# Mutating a minibinder against an NlpC/P60 domain

The target is an NlpC/P60 domain-containing protein found in metagenomes, and the binder is a helical miniprotein of 75 residues. All the structures and binding effects here are model predictions, so none should be taken as a laboratory result.

Target sequence: MGNEDLRFTAIEIAWKTYGLPYIWGGDDAVQGFDCSGLVVEVLKSVGLLPDGDWTAAGLWTRFESKQVFQAKPGCLVFWETSAGYVRHVEICIGDGLSIGASGGGRNVKSRADAIAHNAFVKIRPIGGRGHVKGYLDPFKEV

Starting binder: QIYELEEFFKMVFSENPDLYEEYKIIVKAIEKYRRKAEPGNGKRPVRMLEILQERLPVLIQRIKAALEELKKKKQ

Predicted structure:
Amino acid sequence: MGNEDLRFTAIEIAWKTYGLPYIWGGDDAVQGFDCSGLVVEVLKSVGLLPDGDWTAAGLWTRFESKQVFQAKPGCLVFWETSAGYVRHVEICIGDGLSIGASGGGRNVKSRADAIAHNAFVKIRPIGGRGHVKGYLDPFKEV
Amino acid sequence: QIYELEEFFKMVFSENPDLYEEYKIIVKAIEKYRRKAEPGNGKRPVRMLEILQERLPVLIQRIKAALEELKKKKQ
Repeated sequence: MGNEDLRFTAIEIAWKTYGLPYIWGGDDAVQGFDCSGLVVEVLKSVGLLPDGDWTAAGLWTRFESKQVFQAKPGCLVFWETSAGYVRHVEICIGDGLSIGASGGGRNVKSRADAIAHNAFVKIRPIGGRGHVKGYLDPFKEV
Repeated sequence: QIYELEEFFKMVFSENPDLYEEYKIIVKAIEKYRRKAEPGNGKRPVRMLEILQERLPVLIQRIKAALEELKKKKQ
């Protein structure tokens, strides 16, 4: 299966996660880990990420040589703090949209908590959500 | 049909604009892939349409849950 076939498969897998509650077991204090869990699951499913404990910052380091300058479908979009640290990651699905898990936290331990905090896998416009650090394309050759 | 859902959930959407945006995104995606799902265009448009149609009930459940929360606050 070529990298472009894997790209579309990853987008399909990501869409299949839409609307699932994002409940962090026991130590959901680091929101970056919640958002990275979706991305990690998708990338592992298509063989682009080995087993390991991956953070959003770790994903940036892993793929930083594959930077692109547009929100191409299948790319990872990263947001940063004012200090330049990675704070959030999602998967671009085209048309200026990304899919990601957000709203999680240490208080989100049940479906009822997820509803109250809007902690679900969501699709939202990339724009207007803070400073984009950049876009990395795991499917990019060279 | 889809407009009927929008009217039915109008109160929920006015109180939950992010949920309304998600509804519109999914509806638009379904229409896009319905147009693309023609003989000769391969299996991907059909598979994407199937995935989106499987996800629509999940969105409907989130909308219904938000309506129930809104009703509880009115009491």

The starting design rests on the target with its second and third helices. In the middle, its Ile26, Met48, Ile51 and Leu52 gather around the target's Trp15, while its Glu22, Arg55 and Arg62 hydrogen-bond to the target's Tyr18. Binder Ile25 lies against a pair of target strand residues, Leu97 and Ile123. Binder Lys32, Arg44 and Arg47 form salt bridges with target Asp95, Asp5 and Glu12, respectively.

Each mutant is built on the incumbent, the best design so far, and compared with it.

## R55A + E69Y

Is this mutant predicted to bind more tightly or more loosely than the starting design? More tightly, and it becomes the incumbent.

Both mutations are in the binder's third helix. Arg55 lay against target Lys16 and Tyr18, hydrogen-bonding to the latter's backbone, whereas Ala55 nestles against Trp15 and Tyr18. Tyr69 replaces a glutamate with no lasting contact and covers the target's nonpolar Ile115 and Ala116. Binder Glu22 also gains a hydrogen bond to the backbone of target Ile123, and binder Ile25 reaches target Pro125. Either mutation, or both, could be responsible.

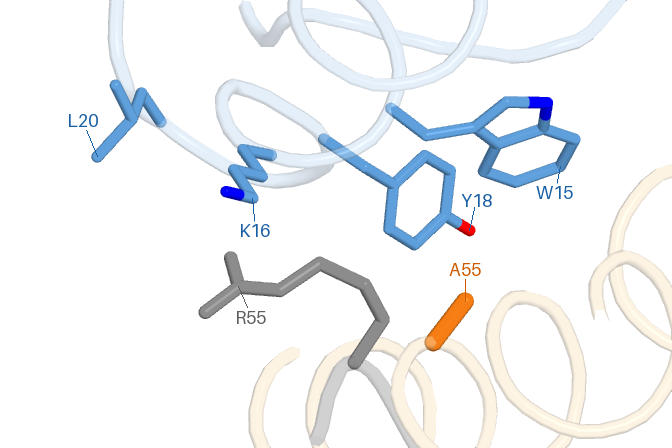
R55A beside target Trp15, Lys16 and Tyr18, with the old side chain gray, the new one orange and the target's residues blue. Throughout, dashed lines are the polar contacts of just the one model drawn; the text goes by what most predictions agree on, which may be fewer bonds.

## R47Y

How does R47Y affect computed affinity? Affinity decreases.

The binder's Arg47 leans on target Phe8 and Glu12, forming a salt bridge with the glutamate. Tyrosine only grazes Phe8. A neutral ring is probably a poor substitute for a flexible, positive side chain beside this acidic helix.

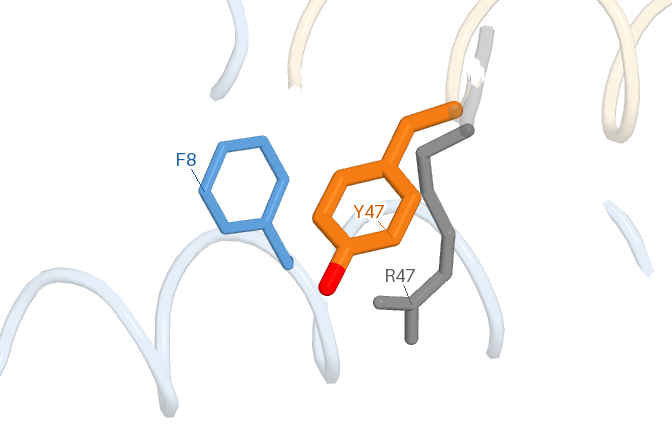
R47Y near target Phe8, with the old binder overlaid on the new pose.

## L19I

Is L19I a predicted gain, loss or wash? A loss.

In the binder's second helix, Leu19 only brushes target Asn118. Isoleucine makes fuller contact, but binder Ile25 loses target Pro125 as other contacts shift. Isoleucine's branching near the backbone may disturb how the helix sits, though the contacts give no clear explanation.

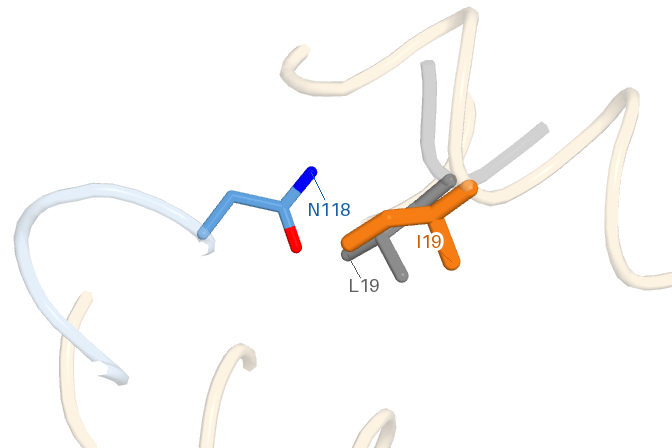
L19I next to target Asn118.

## K32F + A55R

What does K32F + A55R do to modelled binding? It weakens it greatly.

Binder Phe32 gives up the lysine's salt bridge to target Asp95 and finds no new partner. Arg55 recovers its original contacts, while binder Glu22 loses its bond to the target's Ile123 backbone and binder Ile25 leaves Pro125. Those contacts arrived with Ala55, hinting that arginine seats the binder differently, but the penalty cannot be assigned to either mutation alone.

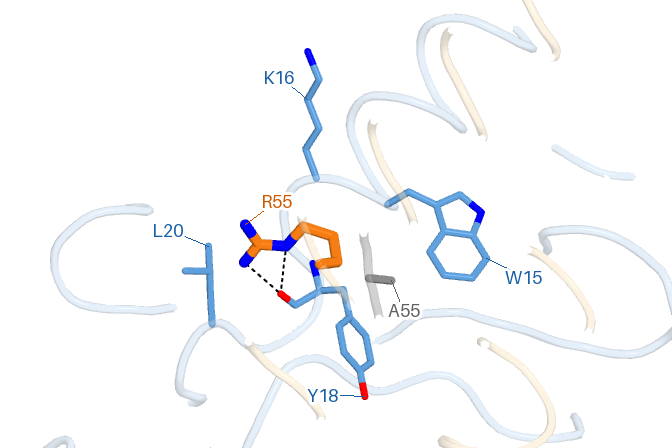
A55R beside target Trp15, Lys16 and Tyr18.

## I25L + P39E

Would I25L + P39E be expected to bind better or worse than the incumbent? About the same, so neither mutation is kept.

Binder Leu25 covers target Leu97 and Pro125 just as isoleucine does, suggesting that this nonpolar patch accepts either shape. Binder position 39 is in a loop and has no lasting target contact as proline or glutamate.

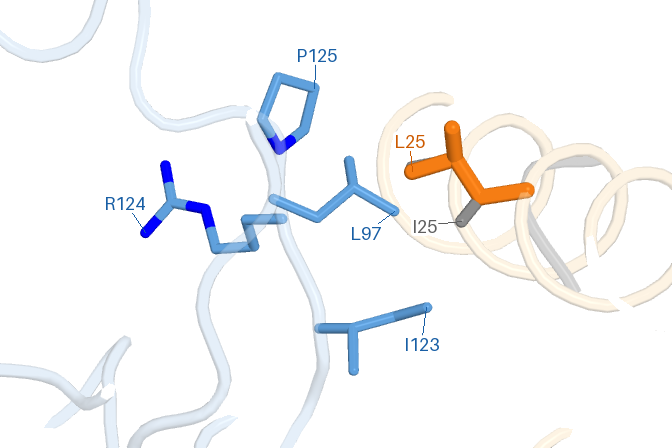
I25L against target Leu97, Ile123 and Pro125.

## L19Y + E22Y

Does the model make L19Y + E22Y a tighter or a looser binder? Much looser.

The mutant has no reliable docked position, so its contacts cannot be read. It gives up the binder's Glu22, which hydrogen-bonds to target Tyr18 and the Ile123 backbone, along with the peripheral Leu19. Lost bonds and crowding by the new rings are both plausible causes.

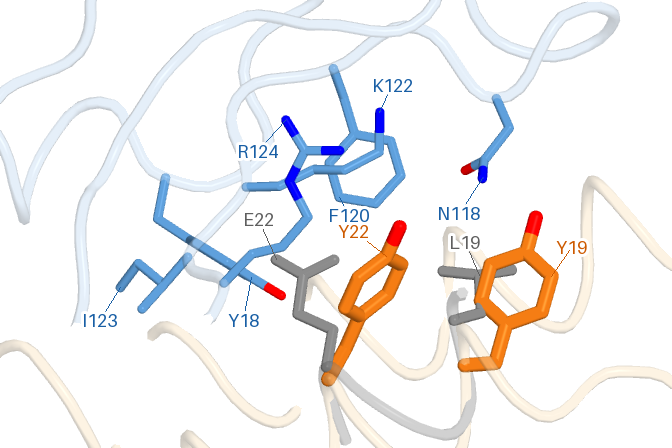
E22Y and L19Y near target Tyr18, Asn118, Lys122 and Ile123.

## E22D + R44K

What is the predicted effect of E22D + R44K on affinity? Affinity falls.

Binder Asp22 still bonds to target Tyr18, but loses Lys122 and the Ile123 backbone. Binder Lys44 keeps the arginine's contact with target Phe8 and makes a salt bridge to Asp5. Aspartate's shorter reach is the likelier problem, although the pairing leaves that unproven.

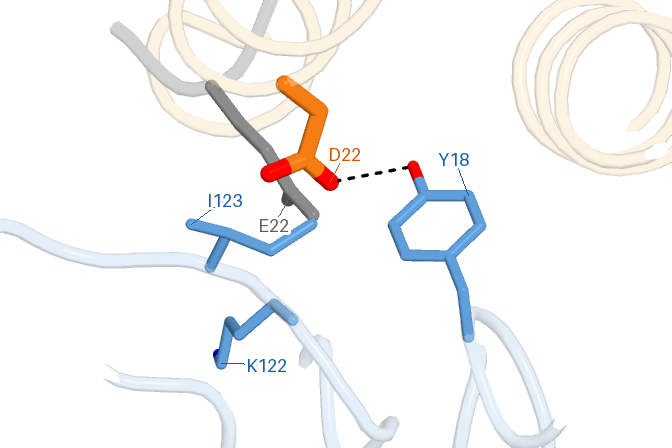
E22D among target Tyr18, Lys122 and Ile123.

## A55W

Gain, loss or wash for A55W in the model? A wash, and alanine stays.

Binder Trp55 keeps the alanine's contacts with target Trp15 and Tyr18, reaches Ile93 and Ile123, and hydrogen-bonds to the Trp15 backbone. However, binder Leu52 loses Trp15 and binder Leu59 loses Tyr18. The large ring seems to fit at its neighbours' expense.

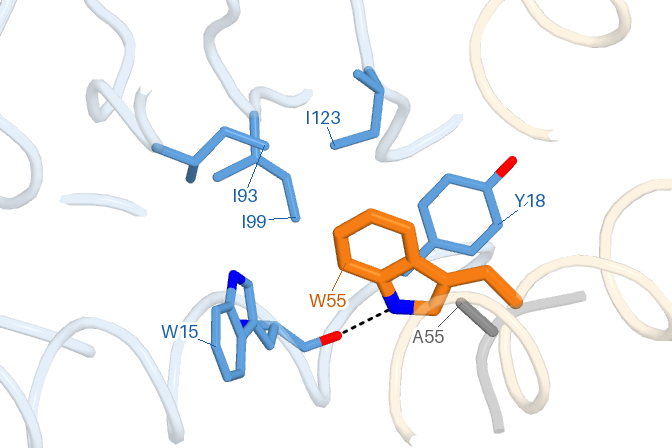
A55W among target Trp15, Tyr18, Ile93 and Ile123.

## I25M + R62E

What happens to predicted binding with I25M + R62E? It weakens sharply.

The model finds no dependable placement for this mutant. In the incumbent, binder Ile25 covers target Leu97 and Pro125, and binder Arg62 hydrogen-bonds to target Tyr18 and Asn118 while resting on Phe120. Methionine stays nonpolar, whereas glutamate reverses a charge and lacks arginine's hydrogen-bond donors. That makes R62E the stronger suspect, without clearing I25M.

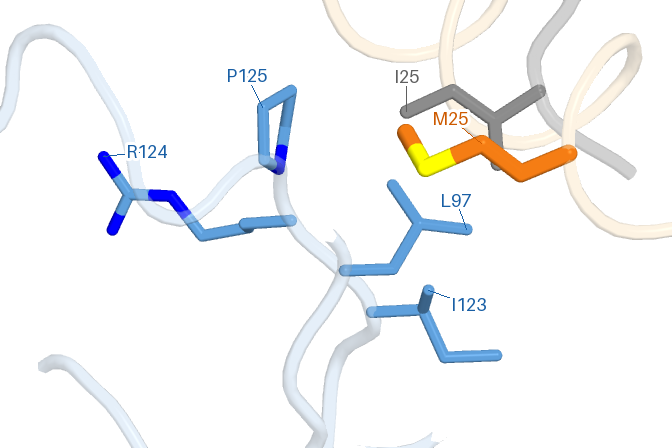
I25M near target Leu97, Ile123 and Pro125.

## I51L

Should we expect I51L to bind better or worse? Neither, and the incumbent stands.

Isoleucine and leucine at binder position 51 both lie against target Glu12 and Trp15. Nonpolar bulk appears to matter more here than where the side chain branches.

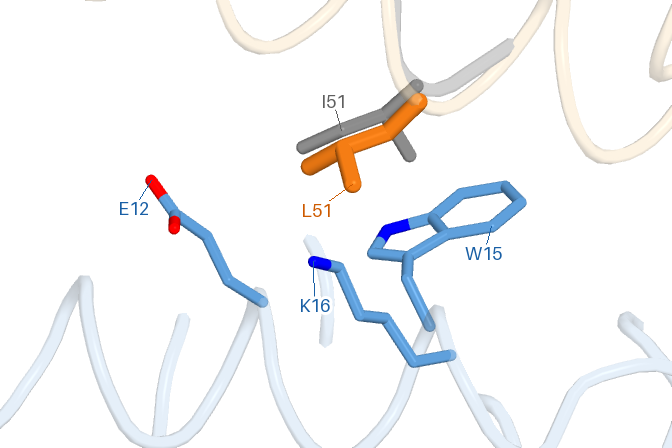
I51L beside target Glu12, Trp15 and Lys16.

## R62S

Is R62S tighter or looser by prediction? Far looser.

Binder Ser62 keeps none of the arginine's contacts with target Tyr18, Asn118 and Phe120. Binder Glu22 also loses its bond to the target's Ile123 backbone, and binder Ala65 leaves target Ile115. This single mutation suggests that Arg62's long reach anchors the surrounding interface too.

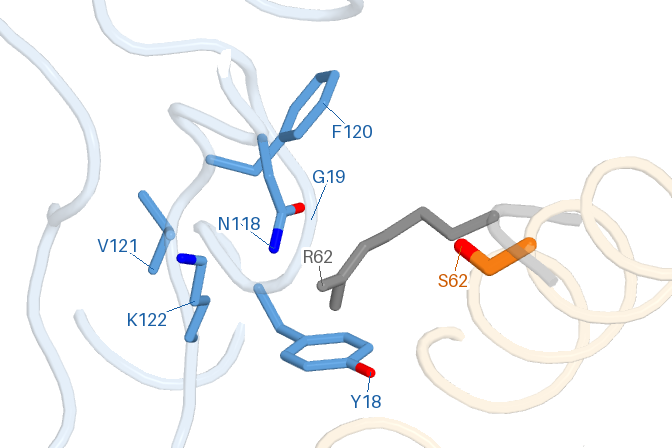
R62S facing target Tyr18, Asn118 and Phe120.

## E22A + R62N

How does computed affinity respond to E22A + R62N? It drops steeply.

No convincing complex emerges. Binder Glu22 and Arg62 both hydrogen-bond to target Tyr18, but alanine's side chain cannot, and asparagine is probably too short to stand in for arginine. Since R62S is so costly alone, this mutant says little about position 22 itself.

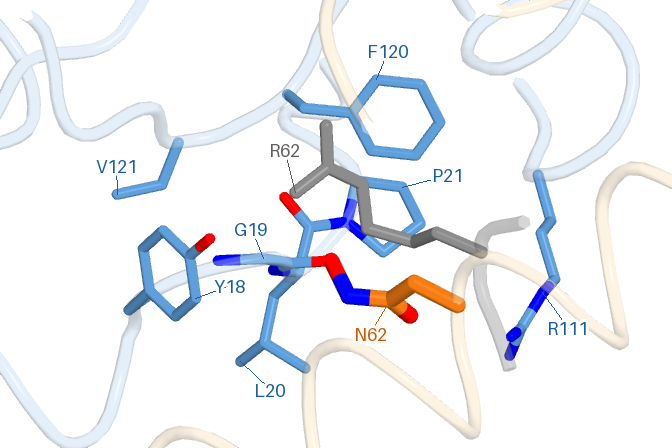
R62N near target Tyr18, Gly19 and Phe120.

## I26M

Does I26M come out as a predicted gain, loss or wash? A gain, making this mutant the new incumbent.

Binder Met26 rests against target Tyr18, as isoleucine did, and binder Glu22 now also presses against target Ile123. Flexible, unbranched methionine may fit the ring more comfortably and let the second helix settle. The contacts change too little to be sure.

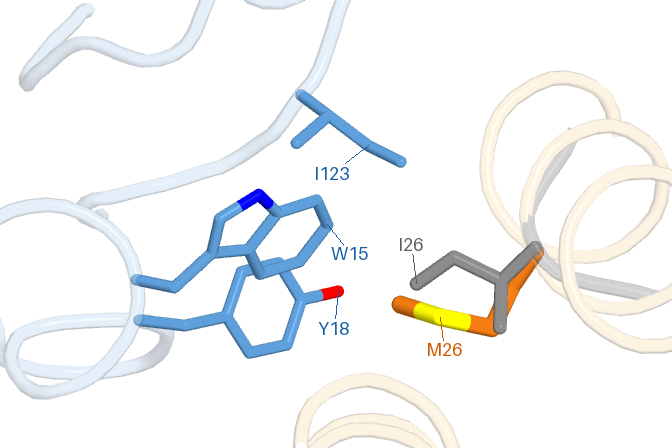
I26M beside target Trp15, Tyr18 and Ile123.

## A65E

What does A65E do to expected binding? Nothing notable, so it is not carried forward.

Binder Glu65 keeps the alanine's contact with target Ile115 and adds a salt bridge to Arg111. At the edge of an interface, such a pairing may only repay the cost of drawing the charges away from water.

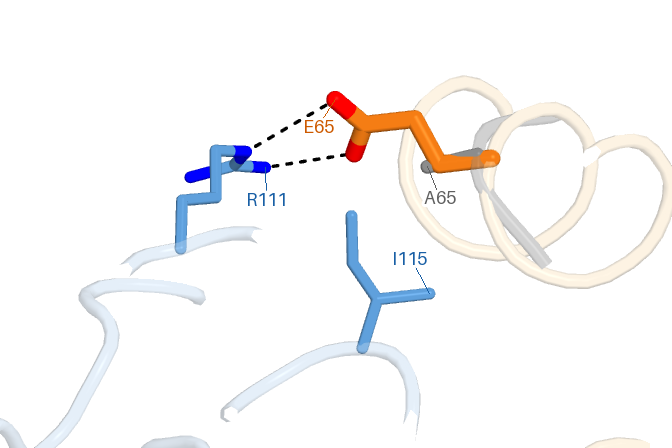
A65E with target Arg111 and Ile115.

## E22I + A66L

Would E22I + A66L bind better or worse than the incumbent in the model? Much worse.

The mutant lacks a trustworthy binding pose. Isoleucine cannot make binder Glu22's hydrogen bonds to target Tyr18 and the Ile123 backbone, which may leave those groups unsatisfied. Binder Ala66 only skims target Ile115, but crowding from a leucine there cannot be excluded.

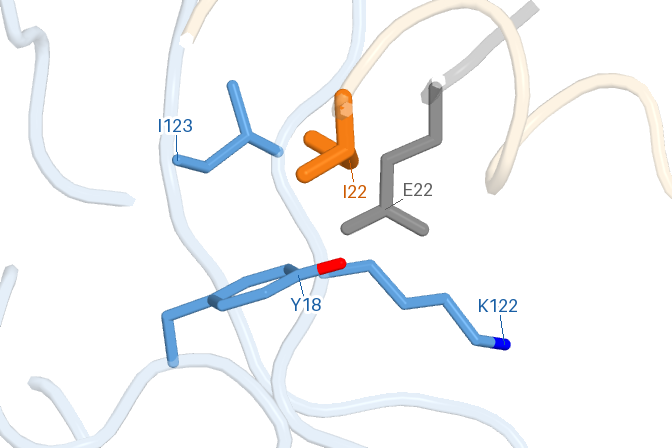
E22I near target Tyr18, Lys122 and Ile123.

## R44I + R47N

Is the predicted grip of R44I + R47N tighter or looser? Looser.

In the incumbent, binder Arg44 and Arg47 flank target Phe8 and form salt bridges with Asp5 and Glu12. Ile44 makes no lasting contact, and Asn47 only brushes Glu12. As with R47Y, removing positive charge opposite this acidic helix is the likely cost.

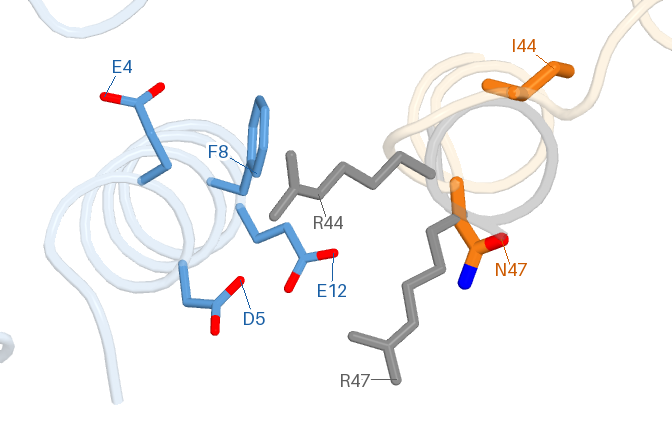
R47N and R44I opposite target Asp5, Phe8 and Glu12.

## L52N

What effect does L52N have on modelled affinity? A large decrease.

Binder Asn52 still touches target Trp15, as leucine does, so lost contact is not the explanation. A polar amide is probably costly to bury against this ring, and asparagine may also destabilize the binder's helix.

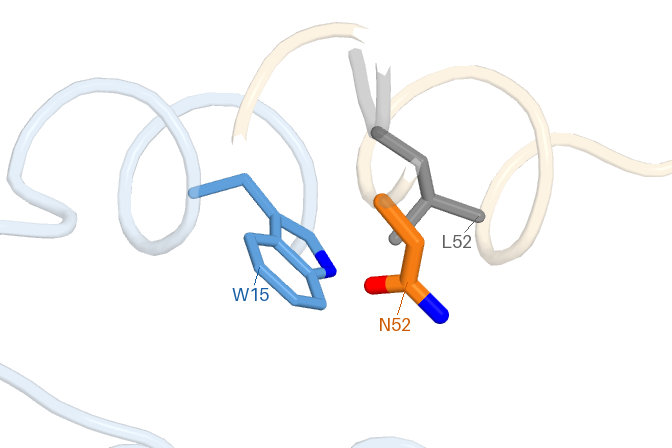
L52N against target Trp15.

## What this target wants

The best design carries I26M + R55A + E69Y and is predicted to bind far better than the starting one.

Final binder: QIYELEEFFKMVFSENPDLYEEYKIMVKAIEKYRRKAEPGNGKRPVRMLEILQEALPVLIQRIKAALEYLKKKKQ

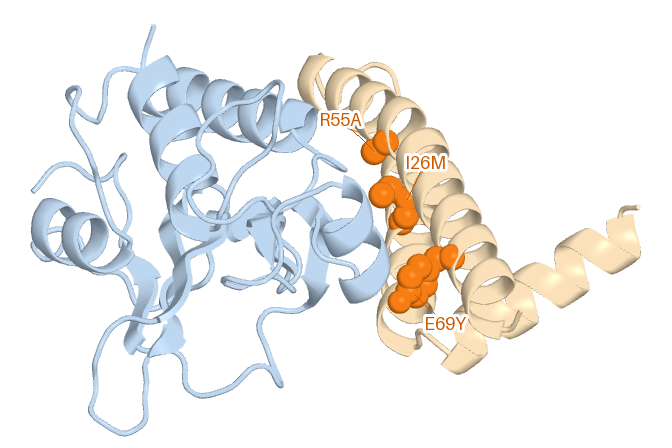
The final complex, with the target pale blue, the binder pale orange and the side chains that differ from the start as orange spheres.

The predictions favor nonpolar cover for the target's Trp15 and Tyr18. On the binder, that means leucine rather than asparagine at 52, methionine over isoleucine at 26, and isoleucine or leucine at 51. Alanine and tryptophan do equally well at 55. Toward the edges, the favored design sets isoleucine or leucine at 25 against target Leu97 and Pro125, and Tyr69 over target Ile115 and Ala116, though the tyrosine is never tested alone.

They also favor long polar side chains around target Tyr18. Binder Arg62 has the most direct support. Every mutant that replaces binder Glu22 also fares worse, though always with a second mutation present. Positive charge is preferred opposite the target's acidic residues, most clearly at binder position 47 and more tentatively at 32 and 44.

The changes to avoid are shortening those polar anchors, removing those charges and putting a polar group at 52. Extra contacts are no guarantee either: A55W and A65E add them without predicted benefit, and L19I does so at a loss.